The target is a DB domain-containing protein of unknown function from Rhabditida, possibly a single domain of a larger chain.

Target sequence: MTRELDFKNEKINFTTYAQFTNPNYHFRKCCENRQLPDACLSKCHFNSFTKNALQEMFFKNDPCPLEAAADIQYCAAQGKDHRNCCEKAGVGRTIAGEKCLTFCDQRPGNVTRLSWDYVPCYDRFESIKRCFYDEIKAVAIQKFTPQLEDPRYAEEIFK

Starting antibody Fv: VH: QVQLQQSGAELVRAGSSVKMSCKASGYTFTDAAMNWVKQRPGQGLEWIGYIFPGEGLASYNEKFKGKTTLTVDRSSSTAYMQLRSLTSEDAAVYFCARQEYIPFFFILLGFDSWGQGTTLTVSS VL: DIQMTQTTSSLSASLGDRVTISCRASQDISKNLNWYQQKPDGTVKLLIYYSSKLQSGVPSRFSGSGSGTDYSLTISNLEHEDIATYFCQQQYELETTFGGGTKLEIK

Co-folded model of the target and the binder:
């Protein structure tokens, strides 16, 4: 059965609802749709996309090429602008200032040229990811809760 | 070949200030950070802070924020460290050390070149 | 603040020996650990970065290992020039810290 049937006017059960409201499902699906190398798909999970994973790719201990990292970050954000959440989370409060917020805007067409002055943003990597996760989950819950066979199941996701 | 040449030994009165230098050669000065490290006699290494010469952006170990100012002169490829309000606890050898950075993913490399050290003695 | 502990402050060994120097972090530092050598004249040199990567120009008898909180530097076939104090350093945080050092001496 294809995912298209799940989205075309049919109600979904709790197991499918739990999957579709999980940001990790959407993260991986984005990476697959962008045709990232198979070696990179394990990185398309919020627990696996870490600063250490990027170091392992750079030092060539991981077969995922470092060139894929921009696409992985794009998929972590689902290609959206998360700067409002990031600002509230303190991403702009390093000695680098508000330039760190550029990592929170993953909309297509923006090219950020990184320089030494972005190094302080290093301390905000996990805060940025938290904003991606939380906002993607909120959007997915809004989209899929009306499709749930029994809406009372939605409260189990928040527990 | 990367070289960091530090200024000579200093004997300075308690309560005054000192400014020491670290002249870099053999690389593009604005391509790497300059770190400063303190070593008291018979003791280990203590990180003071770094400066990015391109924009003069400096960050400090909390212990040294009121004590230390880091600056650069890009035209002479020289980094400076000023210590103020000297006490006997400031008597130490001070090193500068270069650190490369990989810009795409915040990958910091080691302190791969060190100056010879500047010995500071504080007199009462 | 991440504390780096080298519990052995001094180590005696003979020429030709294999020695291992340990370093422990107060939290997981994900291989963000470097090793430095300070010769008796005070000069400092990077040996190992990212736990196990050998710096250019460093003899292959030096090796590093470890992950998580526990790391080690191994010197095989000890030579007289290896008499030095060895420091570990974490770079997991921008506020980097050093271990207290391990002084290596000849018996």
């Amino acid at each position: 059965m294809t995912r298209e049937l799940d989205f075309k006017n049919e109600k979904i059960n709790f197991t499918t609802y739990a999957q579709f409201t999980n940001p990790n499902y959407h993260f991986r699906k984005c990476c697959e749709n962008r045709q990232l190398p198979d070696a990179c798909l394990s990185k398309c999970h919020f627990n696996s996309f870490t600063k250490n994973a990027l170091q392992e790719m750079f030092f060539k201990n991981d077969p995922c090429p470092l060139e894929a990292a921009a696409d992985i970050q794009y998929c972590a954000a689902q290609g959206k602008d998360h700067r409002n959440c990031c600002e509230k989370a303190g991403v702009g409060r390093t000695i680098a200032g508000e330039k760190c917020l550029t990592f929170c805007d993953q909309r297509p067409g923006n090219v950020t040229r990184l320089s030494w002055d972005y190094v302080p943003c290093y301390d905000r990597f996990e805060s940025i990811k938290r904003c991606f996760y939380d906002e993607i989950k909120a959007v997915a819950i809004q989209k899929f809760t009306p499709q749930l066979e029994d809406p009372r199941y939605a409260e189990e996701i928040f527990k | 070949q990367v070289q960091l040449q530090q200024s000579g030994a200093e004997l300075v009165r308690a309560g005054s200030s000192v400014k020491m230098s670290c002249k870099a050669s053999g690389y593009t000065f604005t391509d790497a950070a300059m770190n400063w490290v303190k070593q008291r006699p018979g003791q280990g290494l203590e990180w003071i802070g770094y400066i990015f010469p391109g924009e003069g952006l400096a960050s400090y170990n909390e212990k040294f924020k009121g004590k230390t100012t880091l600056t650069v002169d890009r035209s002479s490829s020289t980094a400076y460290m000023q210590l103020r309000s000297l006490t006997s606890e400031d008597a130490a050898v001070y090193f500068c050390a270069r650190q490369e950075y990989i810009p795409f993913f915040f990958i910091l490399l080691g302190f791969d070149s060190w100056g010879q050290g500047t010995t500071l003695t504080v007199s009462s | 603040d991440i504390q780096m502990t080298q519990t052995t402050s001094s180590l005696s060994a003979s020429l030709g020996d294999r020695v291992t120097i340990s370093c422990r972090a107060s939290q997981d530092i994900s291989k963000n650990l470097n090793w430095y050598q300070q010769k008796p004249d005070g000069t400092v040199k990077l040996l190992i970065y990212y736990s196990s990567k050998l710096q250019s120009g460093v003899p292959s008898r030096f090796s590093g290992s470890g992950s998580g909180t526990d790391y080690s530097l191994t010197i095989s076939n000890l030579e007289h020039e290896d008499i030095a104090t060895y420091f570990c350093q974490q770079q997991y945080e921008l506020e980097t810290t050093f271990g207290g050092g391990t002084k290596l001496e000849i018996k």

The site is mostly helical. It includes a stretch from Lys51 to Phe59, another from Trp116 to Phe125, and nearby residues such as Leu66, Ile95, Lys99 and Phe103. Numbering is sequential along each chain. Antibody residues carry VH or VL, and unlabelled residues are the target's. All structures and binding effects here come from computation, not measurement.

## Step 1: VH P103K + VL S30D + VL N32D

VH Pro103 in CDR-H3 grazes Leu114. In CDR-L1, VL Ser30 rests on Asn52 and VL Asn32 hydrogen-bonds to Gln55. The combination is predicted to diminish binding relative to the start. The light-chain contacts survive, but VH Phe106 loses Cys121 and VL Leu94 loses Tyr122. Two new carboxylates near Glu56 may be costly, though no mutation is isolated.

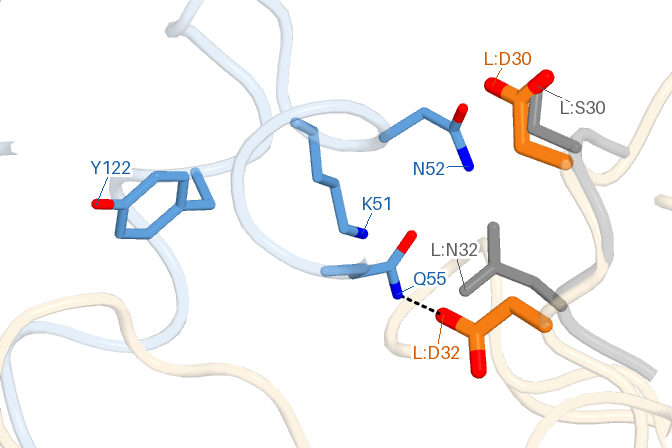
VL S30D + VL N32D near Asn52 and Gln55, with old side chains gray, new ones orange and target residues blue. In every panel, a dashed line is a polar contact in that particular model; the description keeps to bonds found in a majority of the models.

## Step 2: VH L57G + VL K31G + VL N32S

VH Leu57 lies against Ile95, VL Lys31 forms a salt bridge with Glu56, and VL Asn32 bonds to Gln55. Shortening all three is predicted to diminish binding sharply, and the complex can no longer be modelled reliably. Trimming three contacting side chains probably removes too much at once.

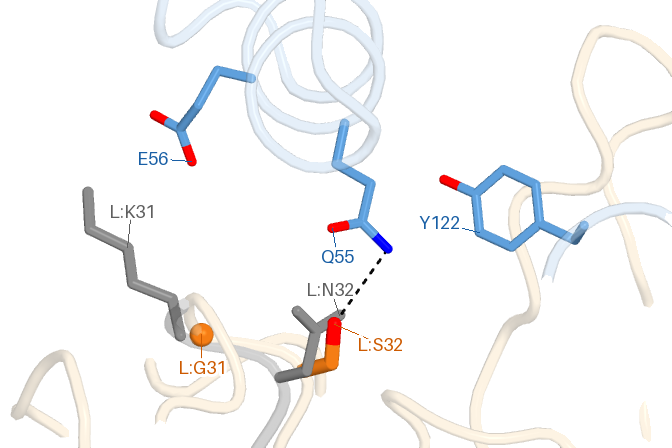
VL N32S + VL K31G with Gln55, Glu56 and Tyr122.

## Step 3: VH L57I

This mutation changes only VH Leu57, the CDR-H2 neighbour of Ile95. Predicted binding stays about level, so leucine remains. Isoleucine meets Asp117 instead, suggesting that either similarly sized side chain can serve.

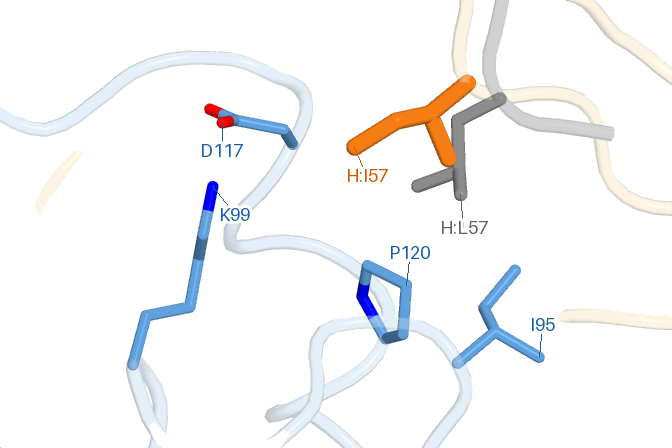
VH L57I among Ile95, Lys99 and Asp117.

## Step 4: VH F104N

VH Phe104 in CDR-H3 only brushes Leu114. Asparagine is predicted to leave binding essentially unchanged and is not kept. It sits closer against Leu114, while VH Phe106 loses Cys121. The ring apparently contributes little in this design.

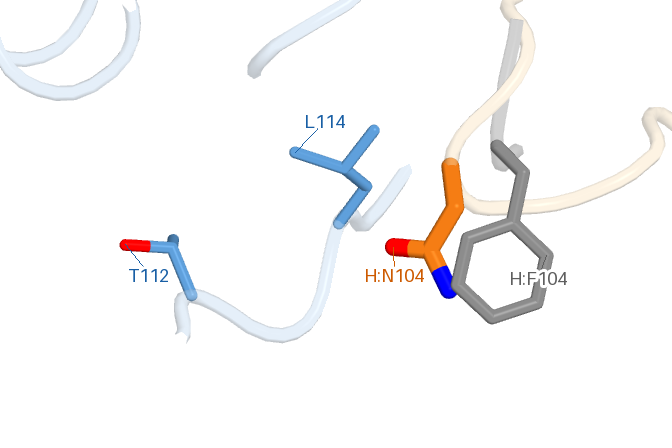
VH F104N beside Thr112 and Leu114.

## Step 5: VH F104L + VH F105M + VH L109F

VH Phe104 and VH Leu109 skim Leu114 and Phe59 respectively, while VH Phe105 nestles against Leu54, Leu66 and Ala69. No real change in binding is predicted, and the starting design stays. VH Phe109 reaches Phe58 and Phe59, but VH Met105 gives up Leu66. Gains and losses among these hydrophobic swaps may cancel.

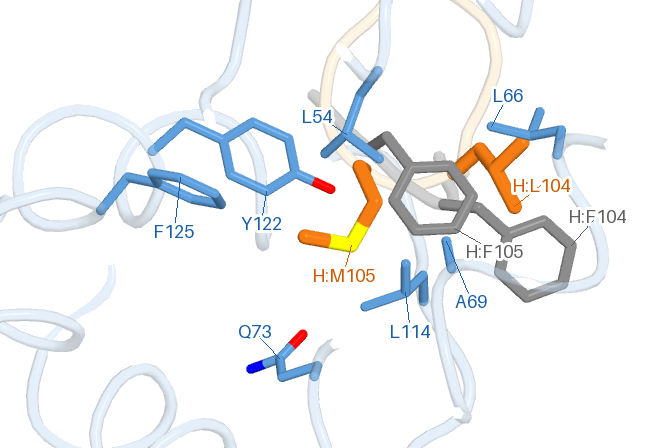
VH F105M + VH F104L near Leu54, Leu66, Ala69 and Leu114.

## Step 6: VL Y50L

VL Tyr50 in CDR-L2 hydrogen-bonds to Asn52 and Glu56 and lies against Gln55, Glu56 and Phe59. Leucine here is predicted to diminish binding. It touches only Asn52 and Gln55, the pose shifts, and VH Glu55 loses its salt bridge to Lys99. Tyrosine likely suits this mixed surface by offering both a broad ring and a hydroxyl.

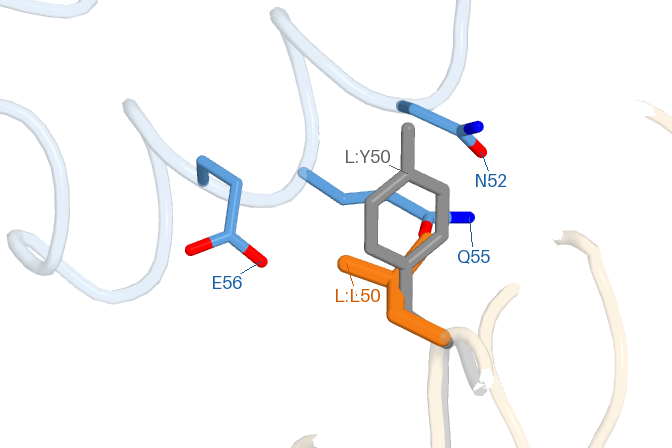
VL Y50L with Asn52, Gln55 and Glu56, the old binder laid onto the new pose.

## Step 7: VH F52L

VH Phe52 in CDR-H2 covers Trp116, Val119 and Pro120. The mutation is predicted to boost binding, giving a new best design so far. Leucine keeps Val119 and Pro120 and trades Trp116 for Asp117, while VH Glu55 gains a backbone hydrogen bond with Asp117. The smaller side chain may let the loop settle closer.

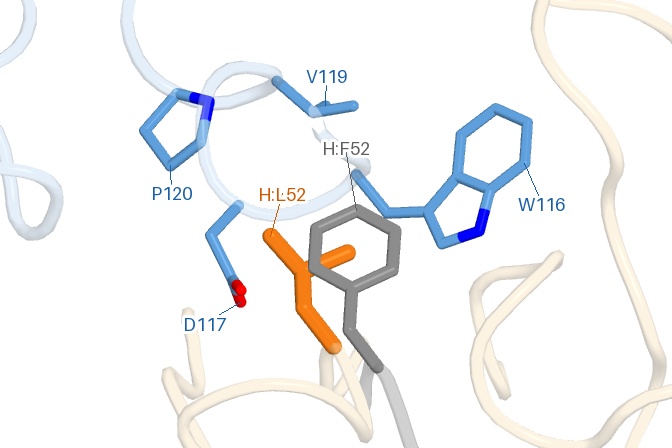
VH F52L against Trp116, Asp117, Val119 and Pro120.

## Step 8: VH Y50W + VH F105L + VL S30T

In the design carrying VH F52L, VH Tyr50 lightly touches Ile95, Val119 and Pro120. VH Phe105 contacts Leu54 and Ala69, and VL Ser30 has a backbone hydrogen bond with Asn52. Binding is predicted to hold steady, and the set is dropped. Tryptophan presses more fully on its three neighbours, but VH Leu105 holds only Leu66 and VL Thr30 lacks the hydrogen bond, which may offset the gain.

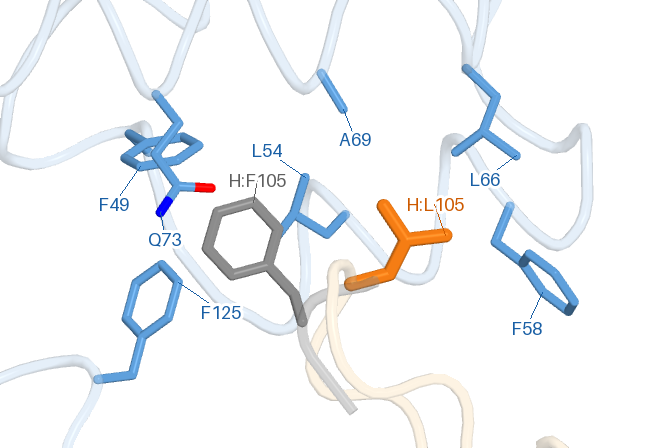
VH F105L near Leu54, Phe58, Leu66 and Ala69.

## Step 9: VH Y101F

VH Tyr101 in CDR-H3 leans on Trp116 and Val119, and no longer has the hydrogen bond to the Ser115 backbone seen at the start. Removing its hydroxyl is predicted to boost binding, and the mutation joins VH F52L. Phenylalanine adds Tyr122, VH Phe105 gains Phe58, and VH Phe106 gains a backbone hydrogen bond with Gln55. An unpaired hydroxyl is costly to bury, so the plain ring plausibly fits better.

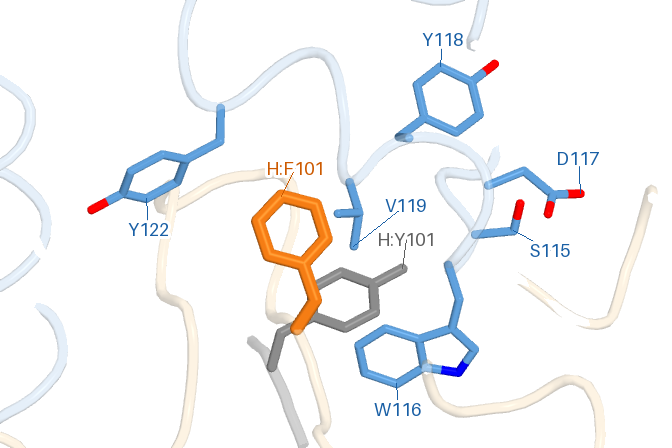
VH Y101F beside Trp116, Val119 and Tyr122.

## Step 10: VH E55D + VH F106Y + VH I107L

VH Glu55 pairs with Lys99 but also presses against the like-charged Asp117. VH Phe106 sits among Lys51, Phe103, Tyr122 and Phe125, and VH Ile107 meets Gln55, Phe58 and Phe59. A boost in binding is predicted, and all three mutations carry forward. Both CDR-H3 positions keep their partners. Aspartate retains the salt bridge and no longer presses on Asp117, though it stays close. That could ease repulsion, but the credit belongs to the set.

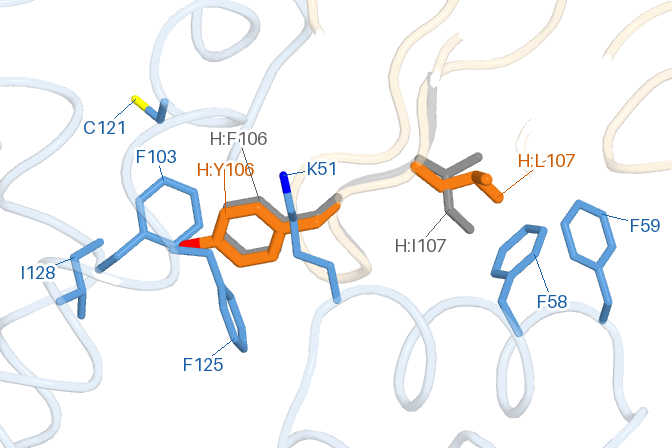
VH F106Y + VH I107L with Lys51, Phe58, Phe59, Phe103 and Phe125.

## Step 11: VH D31A + VH F105R + VH Y106K

VH Asp31 in CDR-H1 now just grazes Trp116. VH Phe105 contacts Leu54, Phe58, Leu66 and Ala69, and VH Tyr106 occupies the aromatic pocket beside it. These mutations are predicted to diminish binding severely, with no trustworthy pose to inspect. Placing two positive charges in largely hydrophobic surroundings is a likely cause, although the three effects cannot be separated.

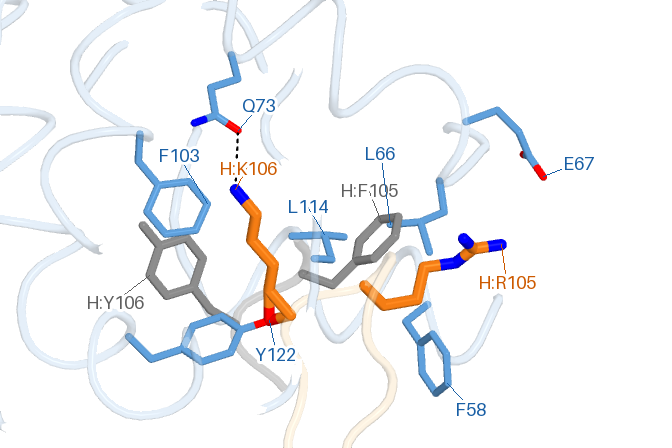
VH Y106K + VH F105R near Phe58, Leu66, Phe103 and Tyr122.

## Step 12: VH A58I

VH Ala58 in CDR-H2 makes marginal contact with Ile95. Against the best design so far, isoleucine is predicted to diminish binding greatly. It still hardly reaches Ile95. Despite a few new contacts elsewhere, VH Tyr50 loses Ile95 and Val119, and VH Leu52 loses Asp117. The branched side chain may disturb the loop's seating.

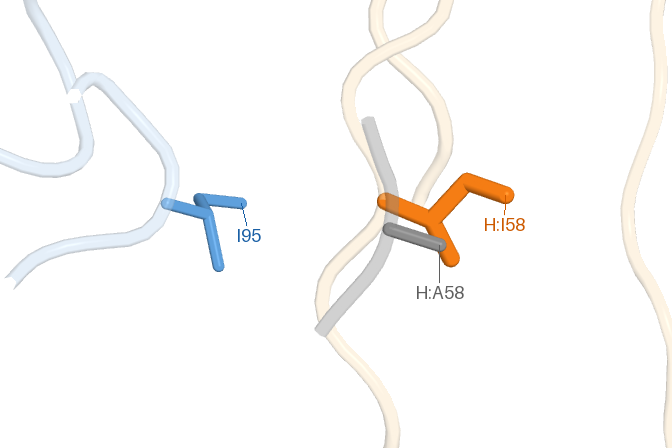
VH A58I next to Ile95.

## Step 13: VH Y106N

VH Tyr106 touches Lys51, Phe103, Tyr122 and Phe125, with a backbone hydrogen bond to Gln55. On its own, this mutation is predicted to diminish binding steeply. Asparagine preserves the bond and the contacts with Lys51 and Tyr122, but reaches neither phenylalanine. The pocket seems to need a large ring, consistent with both phenylalanine and tyrosine serving here.

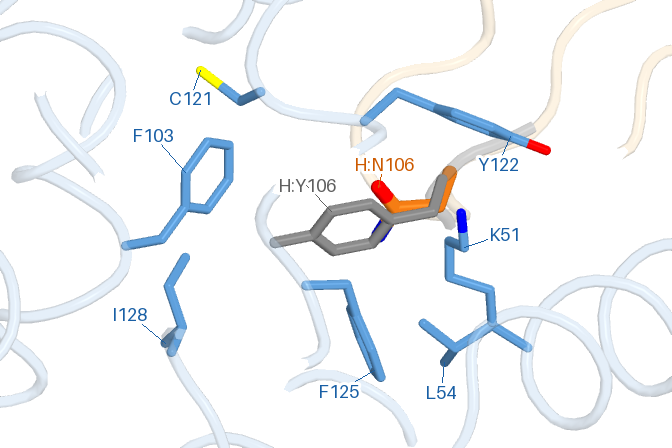
VH Y106N among Lys51, Phe103, Tyr122 and Phe125.

## Step 14: VL K53F

VL Lys53 in CDR-L2 lies along Phe59. Phenylalanine is predicted to diminish binding by a wide margin. It still meets Phe59, while across the interface VH Tyr50 and VH Leu52 lose the same contacts as in step 12. The local contacts do not explain so large a drop.

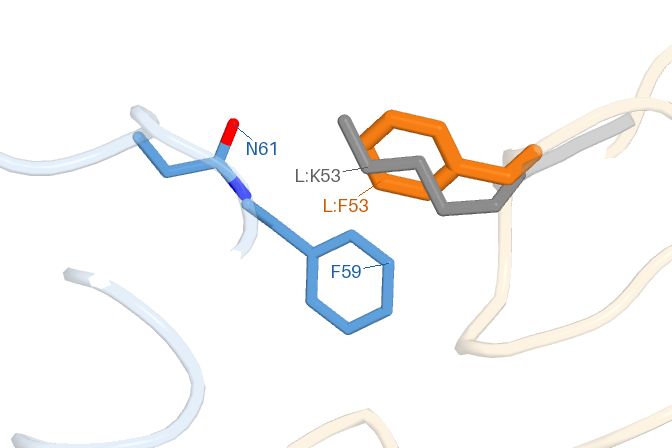
VL K53F with Phe59 and Asn61.

## The resulting design

The best design overall comes from step 10 and carries VH F52L + E55D + Y101F + F106Y + I107L. Its interface is modelled with confidence, and it is predicted to bind far better than the start.

Final sequence: VH: QVQLQQSGAELVRAGSSVKMSCKASGYTFTDAAMNWVKQRPGQGLEWIGYILPGDGLASYNEKFKGKTTLTVDRSSSTAYMQLRSLTSEDAAVYFCARQEFIPFFYLLLGFDSWGQGTTLTVSS VL: DIQMTQTTSSLSASLGDRVTISCRASQDISKNLNWYQQKPDGTVKLLIYYSSKLQSGVPSRFSGSGSGTDYSLTISNLEHEDIATYFCQQQYELETTFGGGTKLEIK

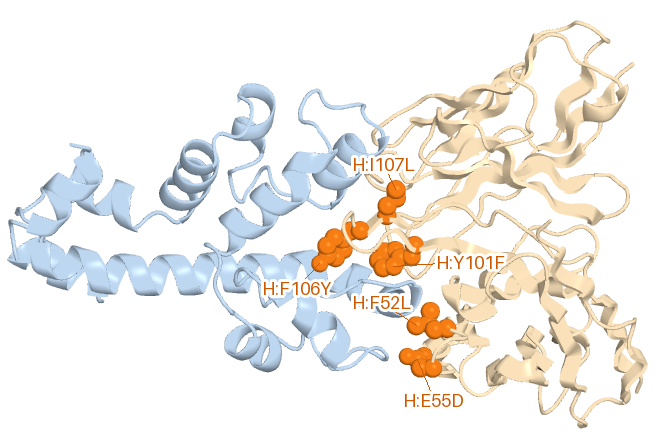
The final complex, target pale blue and antibody pale orange, with side chains that differ from the start as orange spheres.

## What this target wants

The predictions favor a hydrophobic CDR-H3 at the centre of the interface. They prefer phenylalanine at VH 101 against Trp116, Val119 and Tyr122, and a large aromatic at VH 106 reaching Phe103 and Phe125. Nonpolar side chains at VH 105 and VH 107 cover the patch around Leu54, Phe58 and Phe59, while VH 104 appears more tolerant.

In CDR-H2, the favored design has leucine at VH 52, an acid at VH 55 facing Lys99, and a small residue at VH 58. On the light chain, it keeps VL Tyr50 bonded to Asn52 and Glu56, supported by VL Lys31 and VL Asn32.

The predictions argue against asparagine at VH 106, isoleucine at VH 58, leucine at VL 50 and phenylalanine at VL 53. On weaker evidence from combined mutations, they also disfavor positive charges at VH 105 and VH 106, and making CDR-L1 more acidic or trimming its contacting side chains.